Shaping a minibinder against Microbacterium uridine kinase

The surface covered by this binder, on uridine kinase from Microbacterium, consists of a helix and the loops on either side of it. It presents a mixture of nonpolar and charged side chains to a helical minibinder of 90 residues.

Target sequence: MRDTSATAVFDALVADITQHYGRGRILVAIEGPSAEATARFADDLAGAIRAQGRSANRASAHGDAYRPDEDDTALRATLAEFRKEDGDGYLLVDGRFLLSPRLRGAWHFRVWLEGDVPLSPESYAEQVKYVRDEAPRGQADAIYDVTTPDGPKRIWSDSC

Starting binder sequence: SSSDDGKDISREEAERMIQELVDLLVALDDLDESEDDSASAQQRRAALEARIHQRFAQLFELVSPRMMNRIFRTVLRFVEEVRRRRRRRQ

Co-folded model of the target and the binder:
């Protein structure tokens, strides 16, 4: 059973998403500092969506640290298959480079995760270039600090 | 096992390296905003990118992965603050 404070966080996020995306085939991206953090967040969100009687599907799309000039054909096929299905539902994709210019327009809702967590050296060069060039944090609809994974905290826009 | 001493640098060293990285990233932003795509501008861009990479690589050798993430986030926050101050003056 999830911590009561974590349940409230995910229930609030579901409300944010469904306010404008309560019907149709909804695509949600979850990106952050590690595969573990994004997968856990996406699983918890899926559970909160399902607890409200809504359909939630999961996929993962973690690109390698190498940056080729190629389409992510597998991800695009996954999104296309989901969009073709009848009925209302959510597809939650945890991954890397999801908020890049080629992909940011595909999502109805985009989540960025951050926090006091380890940074892997083998992903470093691609991450620096990505963050500097694309500013993915600024493209997100919601930002969470996941330093405490069973108690993620919503971060609101900078407070000047 | 339970000790992580010797993995991190002093506060003064961290602050100096953070300031250097901020200065390099701001310089790269200035070059990008100029929209100068001459050969000499491309060389300056490559040099800045190489120095930024080198400094982050040096930090990875000196600090824990958790501290590296803290430094990474602090550098990016300071760069955004510089950009915000410049936008206000325009």
């Amino acid at each position: 059973m999830r911590d009561t404070s974590a349940t409230a966080v995910f229930d609030a996020l579901v409300a944010d998403i469904t306010q404008h995306y309560g019907r149709g085939r909804i695509l949600v991206a979850i990106e952050g500092p590690s595969a573990e953090a994004t997968a856990r967040f996406a699983d918890d969100l899926a559970g909160a969506i399902r607890a409200q009687g809504r359909s939630a599907n999961r996929a993962s799309a973690h690109g390698d640290a190498y940056r080729p000039d190629e389409d992510d054909t597998a991800l695009r096929a996954t999104l296309a298959e989901f969009r073709k299905e009848d009925g209302d539902g959510y597809l939650l994709v945890d991954g890397r480079f999801l908020l890049s210019p080629r992909l940011r327009g595909a999502w109805h809702f985009r989540v960025w995760l951050e926090g006091d967590v380890p940074l892997s050296p083998e992903s470093y060069a691609e991450q620096v270039k990505y963050v500097r060039d694309e500013a993915p944090r600024g493209q997100a609809d919601a930002i969470y600090d996941v330093t405490t994974p069973d108690g993620p905290k919503r971060i609101w826009s900078d407070s000047c | 096992s339970s000790s992580d001493d010797g993995k991190d640098i002093s506060r003064e060293e961290a602050e100096r390296m953070i300031q250097e990285l901020v200065d390099l990233l701001v310089a790269l932003d200035d070059l990008d905003e100029s929209e100068d795509d001459s050969a000499s501008a491309q060389q300056r861009r490559a040099a800045l990118e190489a120095r930024i990479h080198q400094r982050f690589a040096q930090l990875f050798e000196l600090v824990s992965p958790r501290m590296m993430n803290r430094i990474f986030r602090t550098v990016l926050r300071f760069v955004e603050e510089v950009r915000r101050r410049r936008r206000r003056r325009q």

All structures and mutation effects described here are computed predictions, not measurements.

At the start, the binder's first helix meets target R132 through L28 and D32. Its second helix lays F56 and F60 against target Y124, and its third runs from the target loop at G115 to L119 toward V131. Each variant is made from the running best, initially this design, and compared with it. Mutations are always in the binder.

V79A, in the third helix, is predicted to boost binding greatly. Valine has no steady contact with the target, whereas alanine grazes target R132. Elsewhere, binder E49 gains a salt bridge to target K129 and binder F72 meets target Y124, while some loop contacts loosen. The smaller side chain may let the binder settle differently against the target helix. This variant becomes the running best.

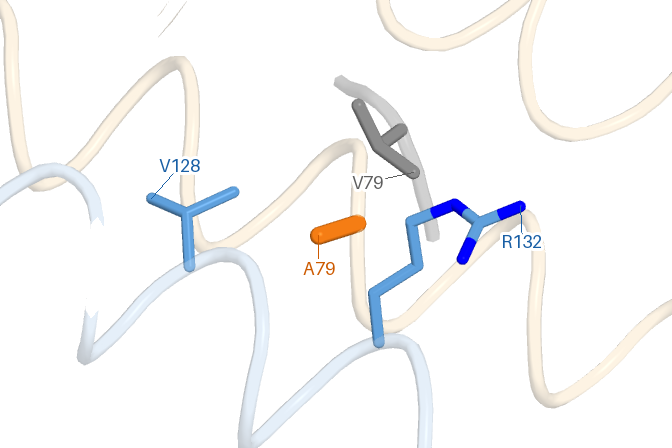
V79A near target V128 and R132, with the old binder laid onto the new pose, the old side chain gray, the new one orange and target residues blue. Only one of the repeated predictions is pictured each time, with dashes for its possible hydrogen bonds; the text follows the consensus of the predictions, so the two can differ.

With R83G, one turn farther along, predicted affinity rises. Arginine rests against target A135, while glycine only brushes target R132. At the other end of the interface, binder F60, N69 and F72 find new contacts along target V117 to L119, although others are lost. Removing a long side chain may permit this adjustment. R83G is carried forward with V79A.

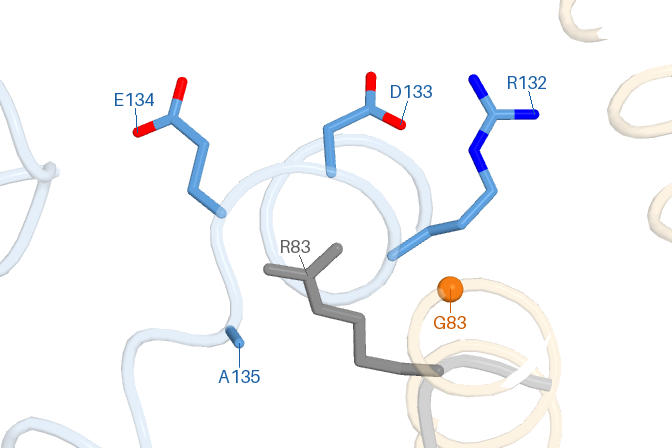
R83G beside target R132, D133, E134 and A135.

The variant pairing L25I in the first helix with F56Y in the second scores below the running best. Position 25 touches target V128 either way, but tyrosine at 56 keeps only target Y124, losing A125 and V128. A hydroxyl may suit this nonpolar patch poorly, though the effects of the two mutations cannot be separated. Neither is kept.

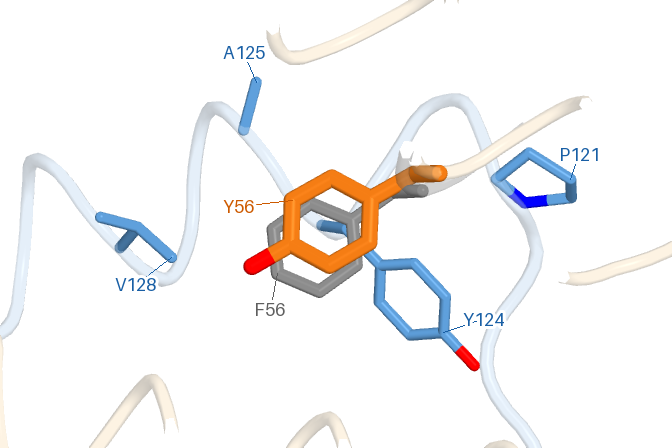
F56Y with target P121, Y124, A125 and V128.

H53L, in the second helix, leaves predicted binding essentially unchanged. Histidine lies against target E122, and leucine reaches both E122 and P121. The added nonpolar contact brings no evident advantage, so histidine stays.

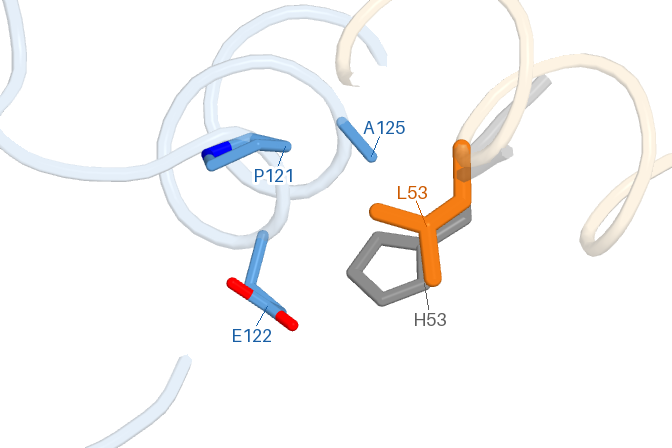
H53L near target P121, E122 and A125.

P65E, at the start of the third helix, scores about level with the running best. Proline has no steady partner at this stage. Glutamate touches target V117 but brings its negative charge near target D116, and these effects may cancel. The mutation is not adopted.

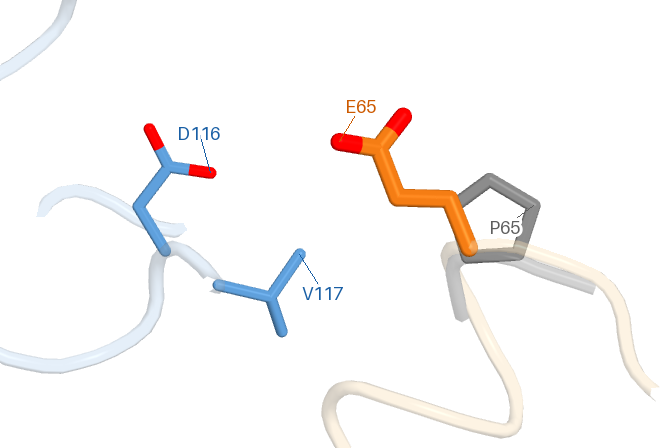
P65E beside target D116 and V117.

L28Y, in the first helix, is predicted to diminish binding sharply. Leucine only skims target R132, whereas tyrosine presses against it, and binder F72 loses contact with target P118. The bulky ring may disturb the seating of the binder, so closer local contact need not be a gain. Leucine is retained.

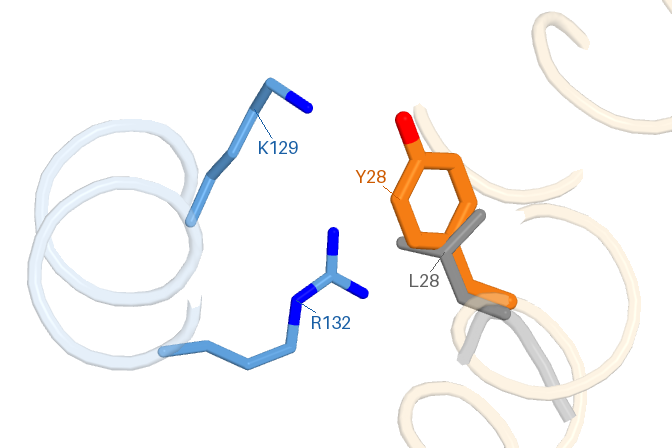
L28Y with target K129 and R132.

With R87Q, near the end of the third helix, predicted affinity holds about steady. Arginine donates a hydrogen bond to the backbone of target R132, while glutamine lightly touches target E134 and A135. A new salt bridge between binder E80 and target R137 may offset the lost bond. The running best keeps arginine.

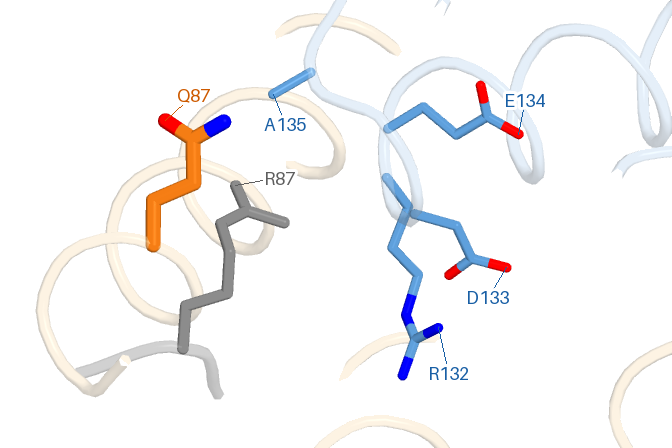
R87Q near target R132, D133, E134 and A135.

H53K makes little difference to predicted binding. Lysine gives up the contact with target E122 and just reaches target A125, forming no salt bridge despite its positive charge. Together with H53L, this suggests a tolerant position. Histidine again stays.

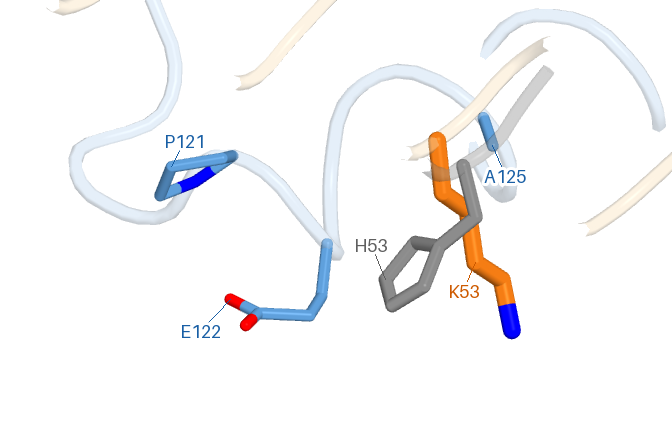
H53K alongside target P121, E122 and A125.

R73E reverses a charge in the third helix, and predicted affinity falls. Arginine lies against target G115 and forms a salt bridge with target D145. Glutamate makes a hydrogen bond to the G115 backbone, but loses the bridge and sits near target E114. Repulsion from this acidic patch is a likely cause, and the mutation is dropped.

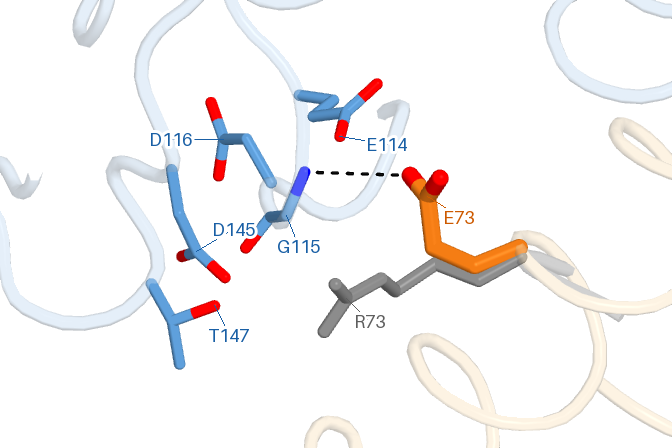
R73E with target E114, G115, D116, D145 and T147.

R73H, at the same position, scores about the same as the running best. Histidine also lacks the bridge to target D145, and rests against target E114 instead. The bridge therefore seems dispensable, which points to added negative charge as the trouble with glutamate. Arginine remains.

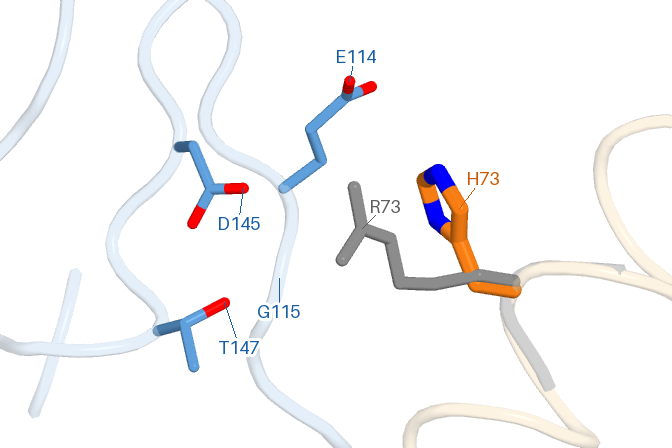
R73H with target E114, G115, D145 and T147.

With F56A, predicted binding is greatly reduced. Phenylalanine spans target Y124, A125 and V128, on neighboring turns of the helix, while alanine reaches only Y124. A methyl group probably leaves much of this nonpolar surface uncovered. The variant is set aside.

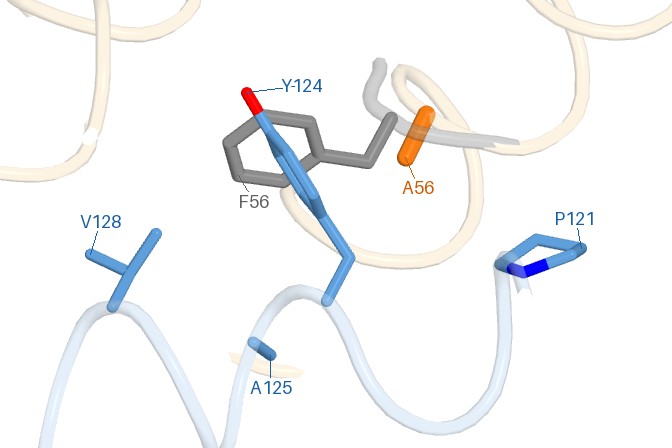
F56A facing target P121, Y124, A125 and V128.

F56L scores below the running best, though by less than F56A. Leucine preserves the contacts with target Y124 and A125 but misses V128. The order of phenylalanine, leucine and alanine suggests that this site rewards a nonpolar side chain large enough to cover the whole patch. Phenylalanine is kept.

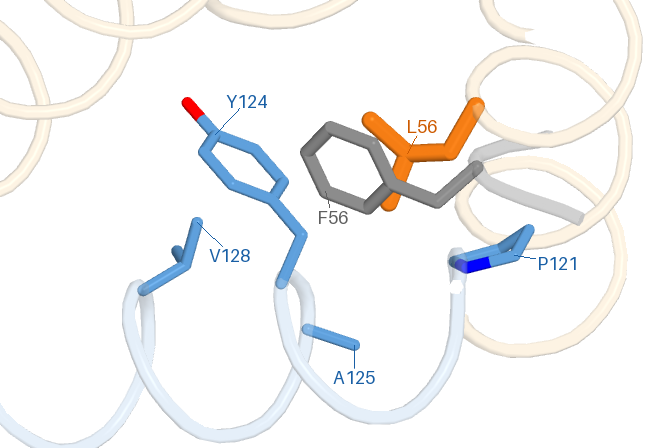
F56L facing target P121, Y124, A125 and V128.

F72L, in the third helix, is predicted to diminish binding. Phenylalanine touches target P118, Y124 and Q127, linking the loop to the helix. Leucine touches target L119 and Y124, and binder F60 loses its own contact with L119. The broad aromatic ring seems to fill this junction better, and it stays.

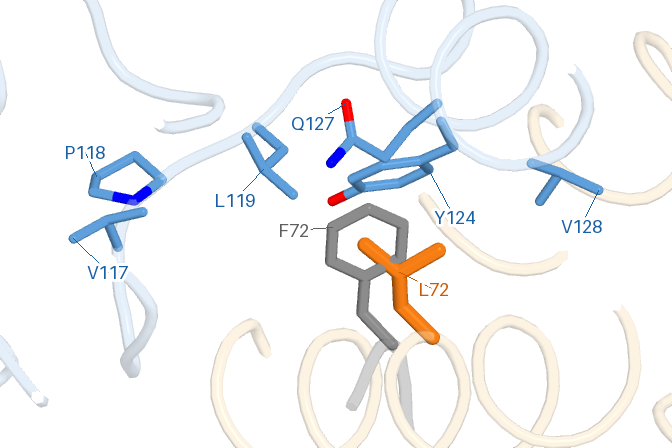
F72L among target V117, P118, L119, Y124, Q127 and V128.

With A79T, predicted affinity falls steeply. Alanine now sits against target R132, and threonine adds target V128 and V131, while the loop contacts of binder F60 and F72 rearrange. Threonine, like the original valine, branches at its beta carbon, and both fare far worse than alanine. Bulk so near the backbone may hinder close approach of the helices, and such residues also favor helix formation less. Alanine is retained.

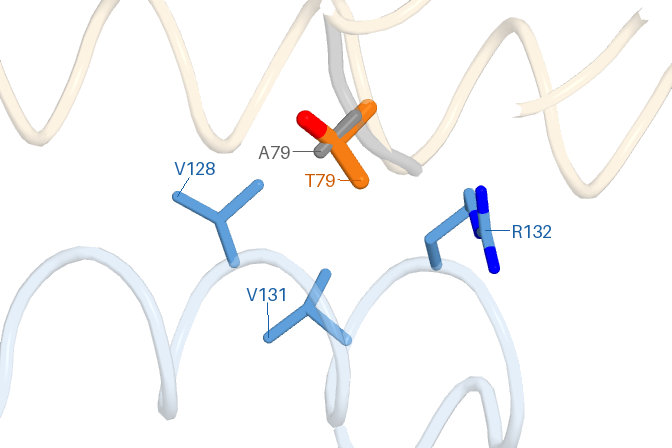
A79T beside target V128, V131 and R132.

The combination of D32A and F72M scores far below the running best. Alanine removes the first helix's salt bridge to target R132, and methionine keeps target Y124 but loses P118 and Q127. The loss of the ring recalls F72L, but either mutation could account for much of the drop. Both are discarded.

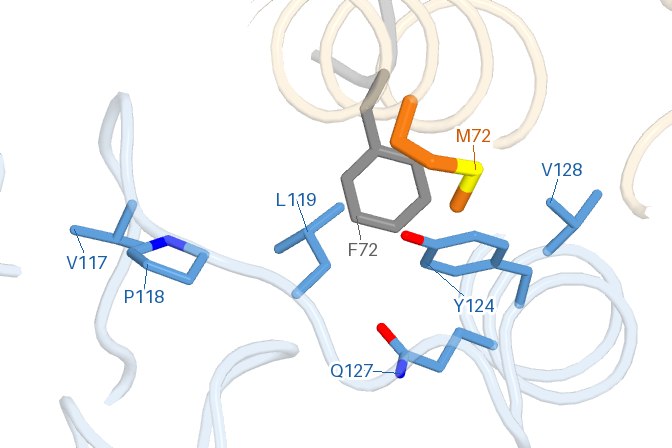
F72M among target V117, P118, L119, Y124, Q127 and V128.

When F60H in the second helix is made together with P65E, predicted binding is improved. Histidine keeps the contacts that phenylalanine makes with target P121 and Y124, and replaces simple contact with target L119 by a hydrogen bond to its backbone. Glutamate lies against target P118, where proline has no steady contact. Since P65E alone is neutral, the new hydrogen bond is a plausible source of the gain, but F60H is not tested alone and the two may cooperate. Both enter the running best.

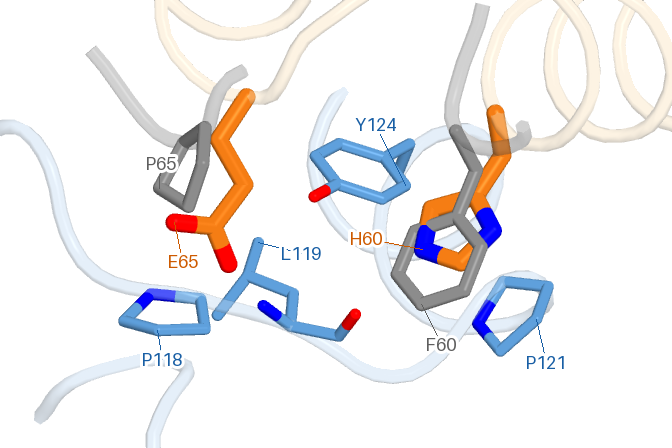
F60H and P65E with target P118, L119, P121 and Y124.

With H53L and the third-helix mutation R77E, predicted binding is reduced. Histidine 53 now rests on target A125, whereas leucine only grazes target P121, E122 and A125. Position 77 has no steady target contact with either side chain. Given that H53L is neutral in the earlier background, the contacts do not clearly explain the result. Neither mutation is kept.

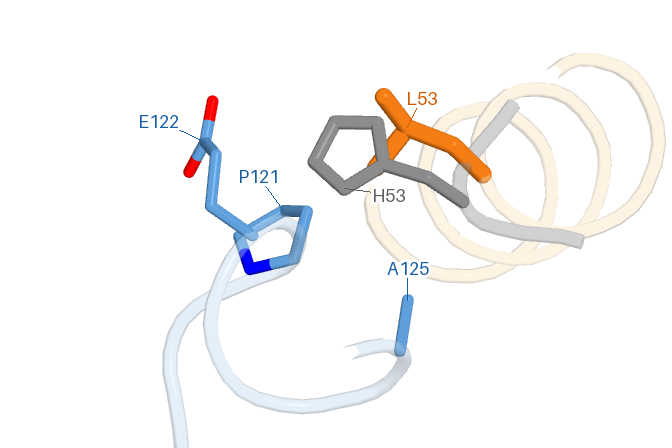
H53L shown with target P121, E122 and A125.

The best design overall carries F60H, P65E, V79A and R83G. It scores far above the starting binder, and its interface is predicted with confidence.

Final binder sequence: SSSDDGKDISREEAERMIQELVDLLVALDDLDESEDDSASAQQRRAALEARIHQRFAQLHELVSERMMNRIFRTVLRFAEEVGRRRRRRQ

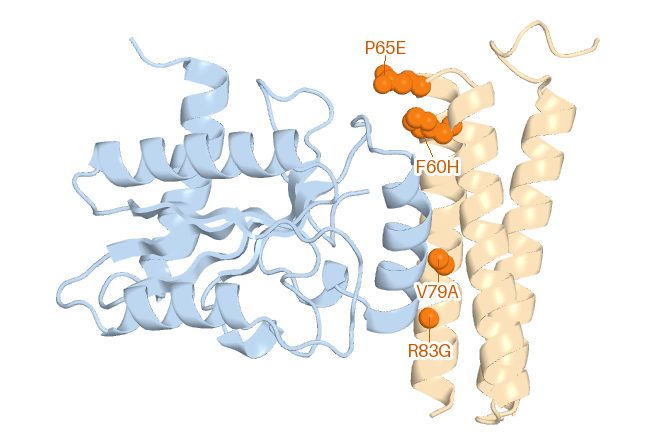
The whole final complex, with the target pale blue, the binder pale orange and the side chains that differ from the start as orange spheres.

The predictions favor a binder that covers target Y124, A125, Q127 and V128 with phenylalanines at positions 56 and 72, flanked in the model by binder L25 and L76. Near target R132 they favor small residues, alanine at 79 and glycine at 83. Binder D32 retains its salt bridge to that arginine, though its separate worth is untested. At the target loop, the preferred pairing is histidine at 60, a ring able to bond to the backbone, with glutamate at 65.

Binder positions 53 and 87 tolerate the single mutations tried, and 73 accepts arginine or histidine. The changes to avoid, by these predictions, are smaller side chains at 56 or 72, a beta-branched residue at 79, a bulky ring at 28, and a negative charge at 73 beside the target's acidic loop.